# Substitutions in an antibody Fv designed against ribosomal silencing factor RsfS

The target is RsfS from Eubacteriales: MLTDSKKLAMEIAKIIDDKKGQDICVLNIEHISSFADYFIIASGTSTRQVKAIADEIEDKLIEKGIFPDHKEGYDTGTWILLDYLSVVVHVFVEEERHFYNLERVWKDAINENIDKA

The starting antibody Fv is: VH: DVQLQESGPSLVKPSQTLSLTCSVTGDSINSGAWSWIRKFPGNRLEYMGYVSFLGPNFYNPSLKSRISITRDTSKNQYYLDLNSVTTEDTATYYCANRGGRYWGQGTLVTVSA VL: DIVLTQSPATLSVTPGNSVSLSCRASQSVSYRLHWYQQKSHESPRLLIKYASVLLSGIPSRFRGRGRGTRFRLSINSVETEDFGMYFCQQNYSDLATFGGGTKLEIK

The predicted pose of the binder on its target:
Amino acid sequence: MLTDSKKLAMEIAKIIDDKKGQDICVLNIEHISSFADYFIIASGTSTRQVKAIADEIEDKLIEKGIFPDHKEGYDTGTWILLDYLSVVVHVFVEEERHFYNLERVWKDAINENIDKA
Amino acid sequence: DVQLQESGPSLVKPSQTLSLTCSVTGDSINSGAWSWIRKFPGNRLEYMGYVSFLGPNFYNPSLKSRISITRDTSKNQYYLDLNSVTTEDTATYYCANRGGRYWGQGTLVTVSA
Amino acid sequence: DIVLTQSPATLSVTPGNSVSLSCRASQSVSYRLHWYQQKSHESPRLLIKYASVLLSGIPSRFRGRGRGTRFRLSINSVETEDFGMYFCQQNYSDLATFGGGTKLEIK
Repeated sequence: MLTDSKKLAMEIAKIIDDKKGQDICVLNIEHISSFADYFIIASGTSTRQVKAIADEIEDKLIEKGIFPDHKEGYDTGTWILLDYLSVVVHVFVEEERHFYNLERVWKDAINENIDKA
Repeated sequence: DVQLQESGPSLVKPSQTLSLTCSVTGDSINSGAWSWIRKFPGNRLEYMGYVSFLGPNFYNPSLKSRISITRDTSKNQYYLDLNSVTTEDTATYYCANRGGRYWGQGTLVTVSA
Repeated sequence: DIVLTQSPATLSVTPGNSVSLSCRASQSVSYRLHWYQQKSHESPRLLIKYASVLLSGIPSRFRGRGRGTRFRLSINSVETEDFGMYFCQQNYSDLATFGGGTKLEIK
């Protein structure tokens, strides 16, 4: 089953929110990037929570037959990247997030709130 | 099509630095993660590390003091440098994307006096 | 390091028969177990991702199963093109590790 990039991004954002991830940011980068359509950036309060969030994303998506291309940074848990090709997920401990400040690097992205409709 | 190709010397002397290049065509190294893997005589595979554009890099702890993986996005190439080699570093070296779908053909590097 | 133990080390089989290869992990890797084939003088070829997902272009006679620490690769009705080495690989950890391989050879 093909999943629209926006639907996948919002589903991932909801999984993060259900796991109490903080400062969840869904960035539409379609207009400025050729390698991905969306970035999702979120924070956890500890390396344990960051790992738990990443695990939950993967577990939920695997149940739907959706697999990441790869995962980075899992062992340390200060910055985990899950690469779903069209959607790239970043989960940070808060201190690491401020250091890299990916939102500023991608400031021309369209920030899309978690659906409140 | 995505293609990866290793290049570099086939013979390196002990104590020198082994330097290899992976040239990538059909995809940009500006996204994803790009790995080096080696296969020893006797068919043992060892993951060496990866360079990532968007996330953290990684090096195998057993190699951490000797290994560097770098990239040149203008050439769409990434590189392996392995310092202070010994004969135990003799292996076939592969570049591959982190997901494992695309591999280079491999290059045999022999470390010998 | 997560150690992957493959068994048997060698399987001799007559084409047309079915085989099953085993991979055991020293700790749980969830579904993060992948299978590669490597023929002589070729690069590794990814066959199965996430324990059971066949890559496009891989014949349906290949099947993977397992979760956690115990995984199997089955080949139904082995064909002559299937002979070679088979490796399992995990990427649950940032340090990917490979099993020692199973050599599939003609009987």

The target site spans helical residues D55, E58, D59 and I62, strand residues including H70, K71, E72, L81 and D83, and loop residues including F35, F67, Y74 and D75. Numbering is sequential along each chain, and residues without a heavy-chain or light-chain label belong to the target. All structures and binding outcomes here are computed, and none has been checked by experiment.

## Heavy-chain G to A at position 55, light-chain Y to T at position 50

The starting design has no reliably modeled pose. What do an added methyl group and a removed ring do?

Result: The mutant is inferior by the score, so the starting design remains the current lead. Its placement is also uncertain, leaving no contacts to explain the difference.

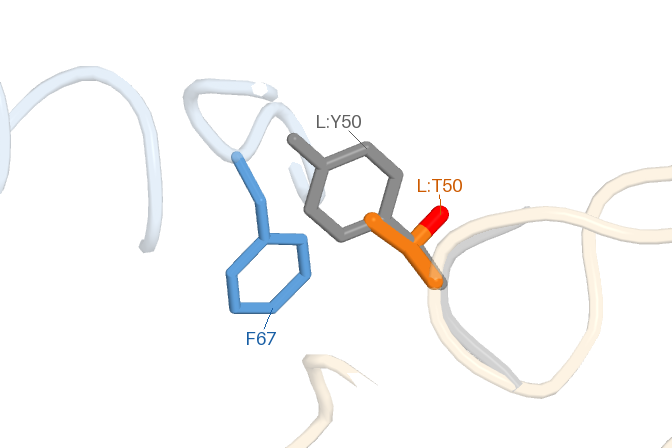
Light-chain Y to T at position 50 near F67, with the old side chain gray, the new orange and the target blue. Each close-up shows one of several predicted models, with close polar atoms joined by dashes; the text goes by what most predictions agree on, which may be fewer bonds.

## Heavy-chain R to P at position 101, light-chain Y to D at position 31

Neither original residue has assignable contacts. What happens when both substitutions shift the charge toward negative?

Result: Predicted affinity increases, and this becomes the current lead. A pose emerges, although the proline makes no consistent contact and the aspartate lies near the similarly charged D59. These contacts do not explain the gain.

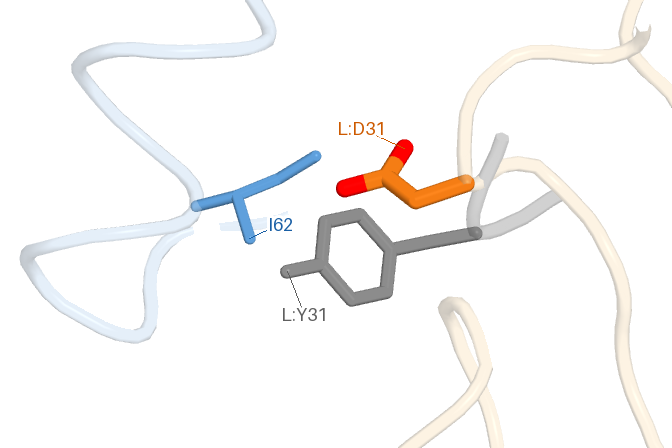
Light-chain Y to D at position 31, with I62.

## Heavy-chain S to G at position 52

This serine only grazes H70. What does removing its side chain do?

Result: The substitution is predicted to stabilize the complex and is kept. Glycine merely brushes E72, but neighboring heavy-chain F53 gains packing against H70 and L81 and a backbone hydrogen bond to E72. Extra room or flexibility probably lets the loop settle.

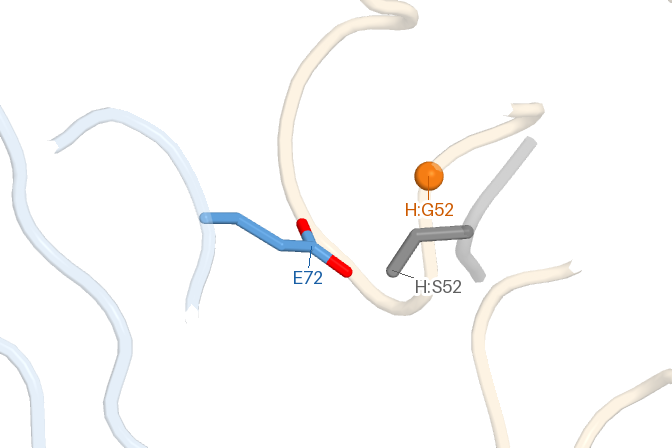
Heavy-chain S to G at position 52, with E72.

## Light-chain Y to F at position 50

This tyrosine hydrogen-bonds to E58 and rests against I62 and F67. How does the design fare without its hydroxyl?

Result: Predicted affinity decreases sharply, and tyrosine stays. The mutant has no dependable pose. Since phenylalanine retains the ring, the bond to E58 appears important.

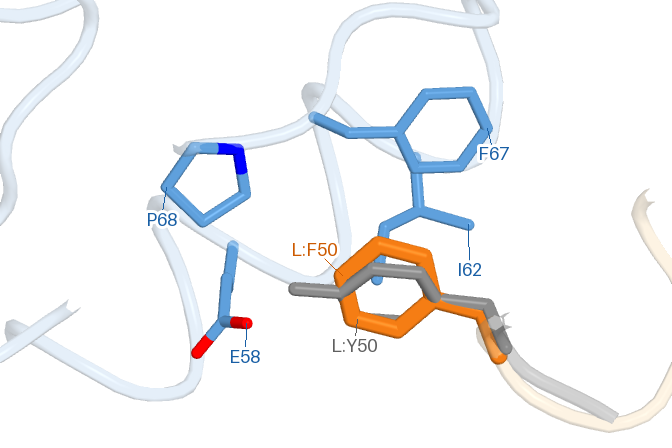
Light-chain Y to F at position 50, with E58, I62, F67 and P68.

## Heavy-chain Y to F at position 50 and F to L at position 53

Heavy-chain Y50 lies against E72, while heavy-chain F53 contacts F35, H70, L81, D83 and V88. What follows from trimming both?

Result: The pair is predicted to destabilize the complex and is dropped. The new phenylalanine still meets E72, but leucine misses F35 and V88, and hydrogen bonds elsewhere to D55, E72 and D75 disappear. Poorer filling of the hydrophobic patch is plausible, though neither substitution is isolated.

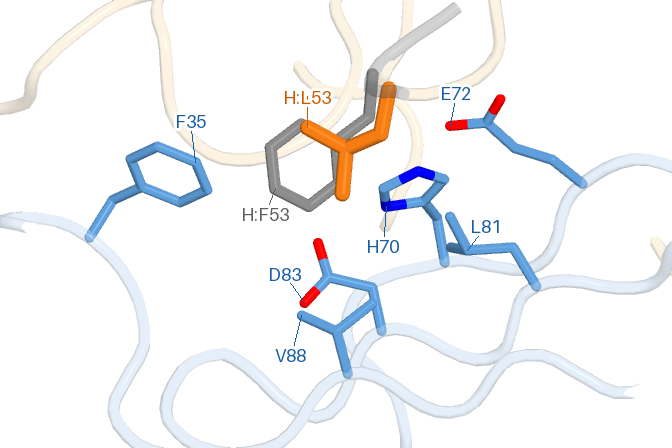
Heavy-chain F to L at position 53, with F35, H70, L81 and V88.

## Light-chain N to V at position 91 and S to R at position 93

The asparagine skims K71, and the serine hydrogen-bonds to D75. How do a nonpolar and a basic replacement compare?

Result: The mutant is superior by the score and becomes the current lead. Valine hardly reaches K71, arginine lies along Y74 and D75, and light-chain D94 loses its packing against Y74. Positive charge beside D75 may help, but valine's share cannot be separated.

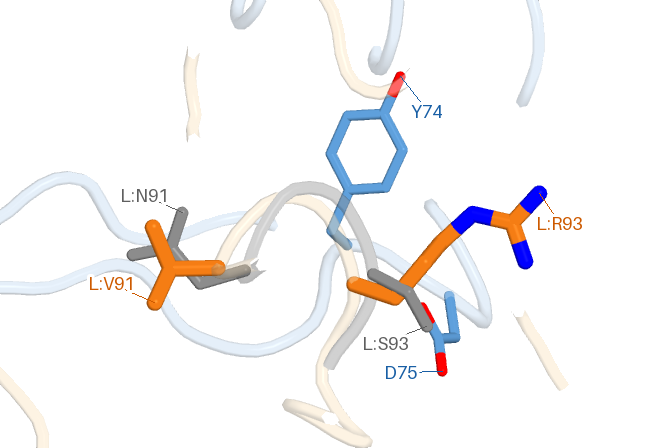
Light-chain N to V at position 91 and S to R at position 93, with Y74 and D75.

## Heavy-chain N to K at position 57

This asparagine has no persistent target contact. What does lysine do here?

Result: Predicted affinity decreases greatly, so asparagine remains. The pose becomes uncertain, and no direct contact accounts for it.

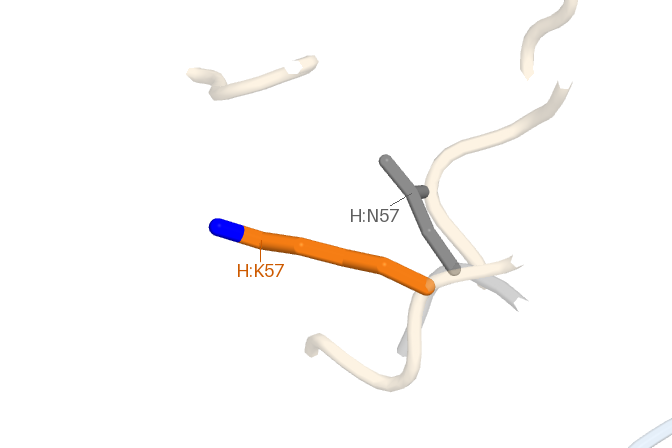
Heavy-chain N to K at position 57, with no target residue near enough to show.

## Heavy-chain G to R at position 52

The glycine lightly touches acidic E72. How does a long, positive side chain fare?

Result: Arginine is predicted to destabilize the complex severely and is discarded. No clear pose remains. Crowding or lost loop flexibility probably outweighs any attraction to E72.

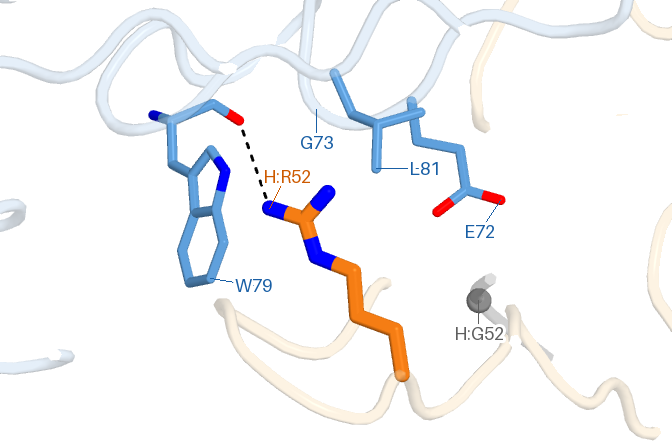
Heavy-chain G to R at position 52, with E72, G73, W79 and L81.

## Heavy-chain A to Y at position 33, light-chain Y to M at position 92

The alanine sits against H70. The tyrosine hydrogen-bonds to D55, Y74 and, through its backbone, K71. What if one position gains a ring and the other loses one?

Result: The mutant is far inferior by the score, and the current lead stands. It cannot be placed reliably. Crowding at H70, lost side-chain hydrogen bonds, or both could be responsible.

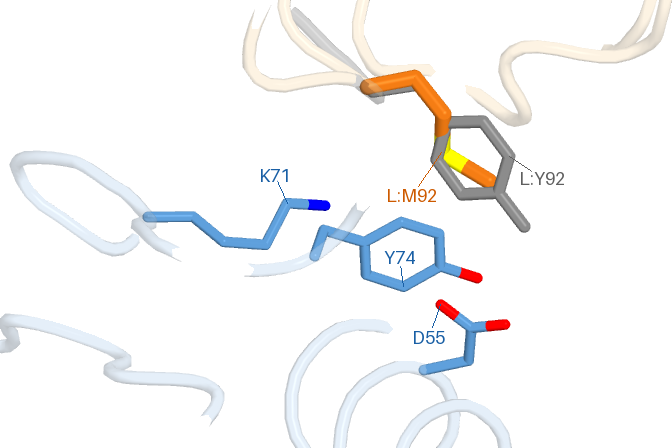
Light-chain Y to M at position 92, with D55, K71 and Y74.

## Heavy-chain G to L at position 52 and F to Y at position 53

The glycine brushes E72, and the phenylalanine covers the patch around F35, L81 and V88. What do added bulk and a hydroxyl bring?

Result: Predicted affinity decreases steeply, and neither substitution is kept. The binding arrangement is unresolved. Leucine may crowd the loop, or the hydroxyl may suit its nonpolar surroundings poorly.

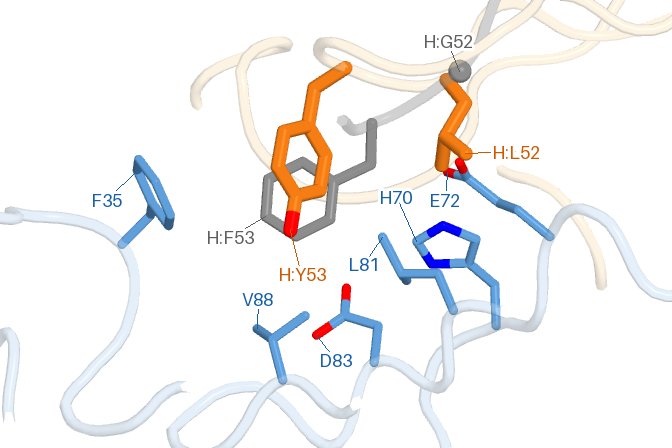
Heavy-chain G to L at position 52 and F to Y at position 53, with F35, H70, E72 and L81.

## Light-chain S to D at position 30

This serine just reaches D59. What is the effect of a carboxylate?

Result: Aspartate is predicted to destabilize the complex strongly and is rejected. The mutant lacks a trustworthy pose. Repulsion from D59 is a likely cause, especially with light-chain D31 already nearby.

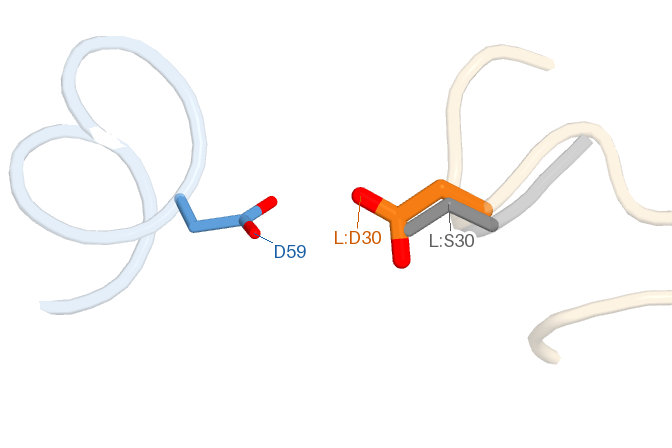
Light-chain S to D at position 30, with D59.

## Heavy-chain A to N at position 33

The alanine rests against H70. How does a larger, polar amide compare?

Result: The mutant is much inferior by the score, so alanine stays. No convincing pose is found. As with the earlier tyrosine here, limited space beside H70 may be the reason.

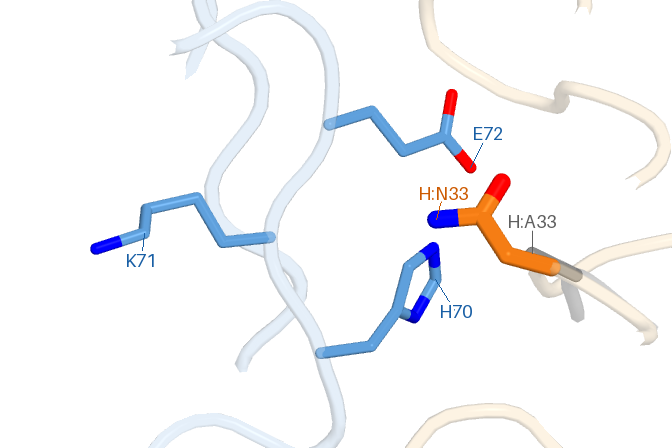
Heavy-chain A to N at position 33, with H70, K71 and E72.

## Light-chain S to R at position 30

The serine makes only glancing contact with D59. What does arginine change?

Result: Predicted affinity increases, and arginine joins the current lead. It lies against D55 and forms a salt bridge with D59. The opposite outcome with aspartate suggests that charge complementarity matters here.

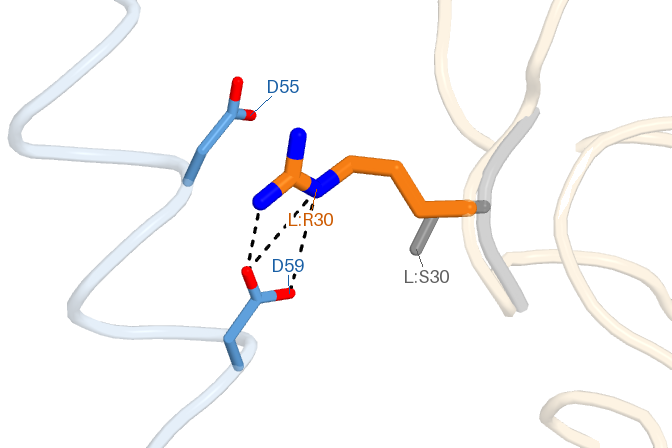
Light-chain S to R at position 30, with D55 and D59.

## Heavy-chain G to W at position 52

The glycine scarcely contacts E72. What happens with a broad aromatic side chain?

Result: Tryptophan is predicted to destabilize the complex, and glycine is retained. The ring meets H70 and L81 and hydrogen-bonds to D83, while the backbones of heavy-chain A33 and G99 bond to D69. However, heavy-chain Y50 shifts from E72 to H70, and heavy-chain F53 loses its H70 packing and E72 bond. The new contacts apparently displace a more favorable arrangement.

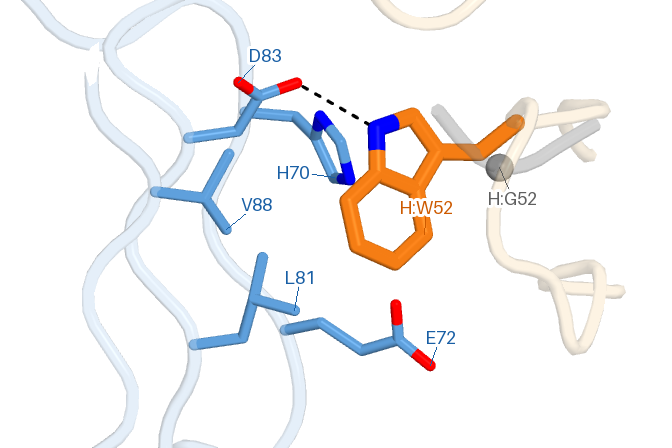
Heavy-chain G to W at position 52, with H70, E72, L81 and D83.

## Heavy-chain Y to F at position 50 and N to K at position 57

The tyrosine leans on E72, and the asparagine has no regular target partner. How do these substitutions behave together?

Result: Predicted affinity decreases drastically, and the current lead is unchanged. The pose is again undefined. Lysine is the likelier cause, since it had that effect alone, whereas an earlier mutant carrying this phenylalanine kept a pose.

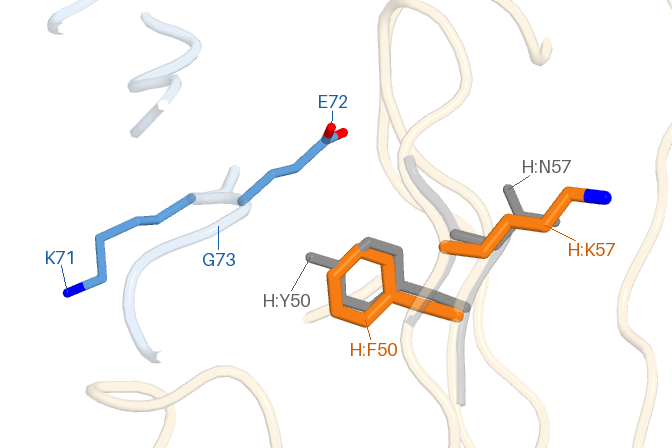
Heavy-chain Y to F at position 50 and N to K at position 57, with K71, E72 and G73.

## The resulting design

The best design overall is: VH: DVQLQESGPSLVKPSQTLSLTCSVTGDSINSGAWSWIRKFPGNRLEYMGYVGFLGPNFYNPSLKSRISITRDTSKNQYYLDLNSVTTEDTATYYCANRGGPYWGQGTLVTVSA VL: DIVLTQSPATLSVTPGNSVSLSCRASQSVRDRLHWYQQKSHESPRLLIKYASVLLSGIPSRFRGRGRGTRFRLSINSVETEDFGMYFCQQVYRDLATFGGGTKLEIK

Its heavy chain carries S to G at position 52 and R to P at position 101. Its light chain carries S to R at position 30, Y to D at position 31, N to V at position 91 and S to R at position 93. It is far superior to the start by the score, with a confidently predicted interface.

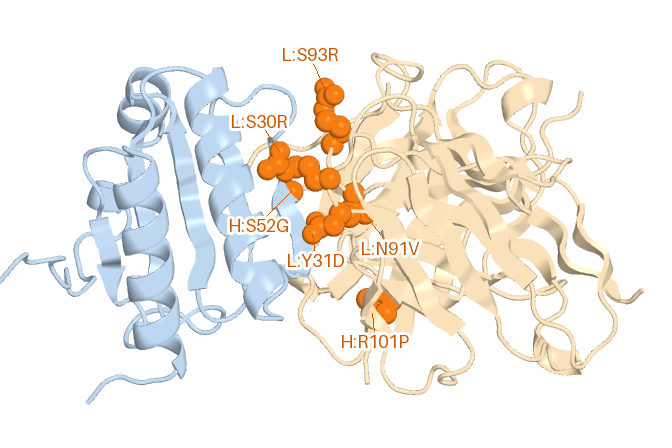
The whole complex, with the target pale blue, the binder pale orange and substituted side chains as orange spheres.

## What does this target want from a binder?

The predictions favor positive side chains aimed at specific acids: light-chain R30 at D59, light-chain R32 at D55, E58 and D59, and light-chain R93 at D75. They also favor hydrogen-bonding tyrosines, most clearly light-chain Y50 at E58 and probably light-chain Y92 at D55 and Y74.

In the modeled interface, heavy-chain F53 and L54 cover the hydrophobic patch around F35 and L81. Small residues are preferred nearby, with glycine at heavy-chain position 52 and alanine at heavy-chain position 33.

The predictions disfavor enlarging those small residues, removing the hydroxyl of light-chain Y50, or placing an acid at light-chain position 30. Lysine at heavy-chain position 57 also fares poorly, so even on this acidic site, positive charge is expected to help only where it is well placed.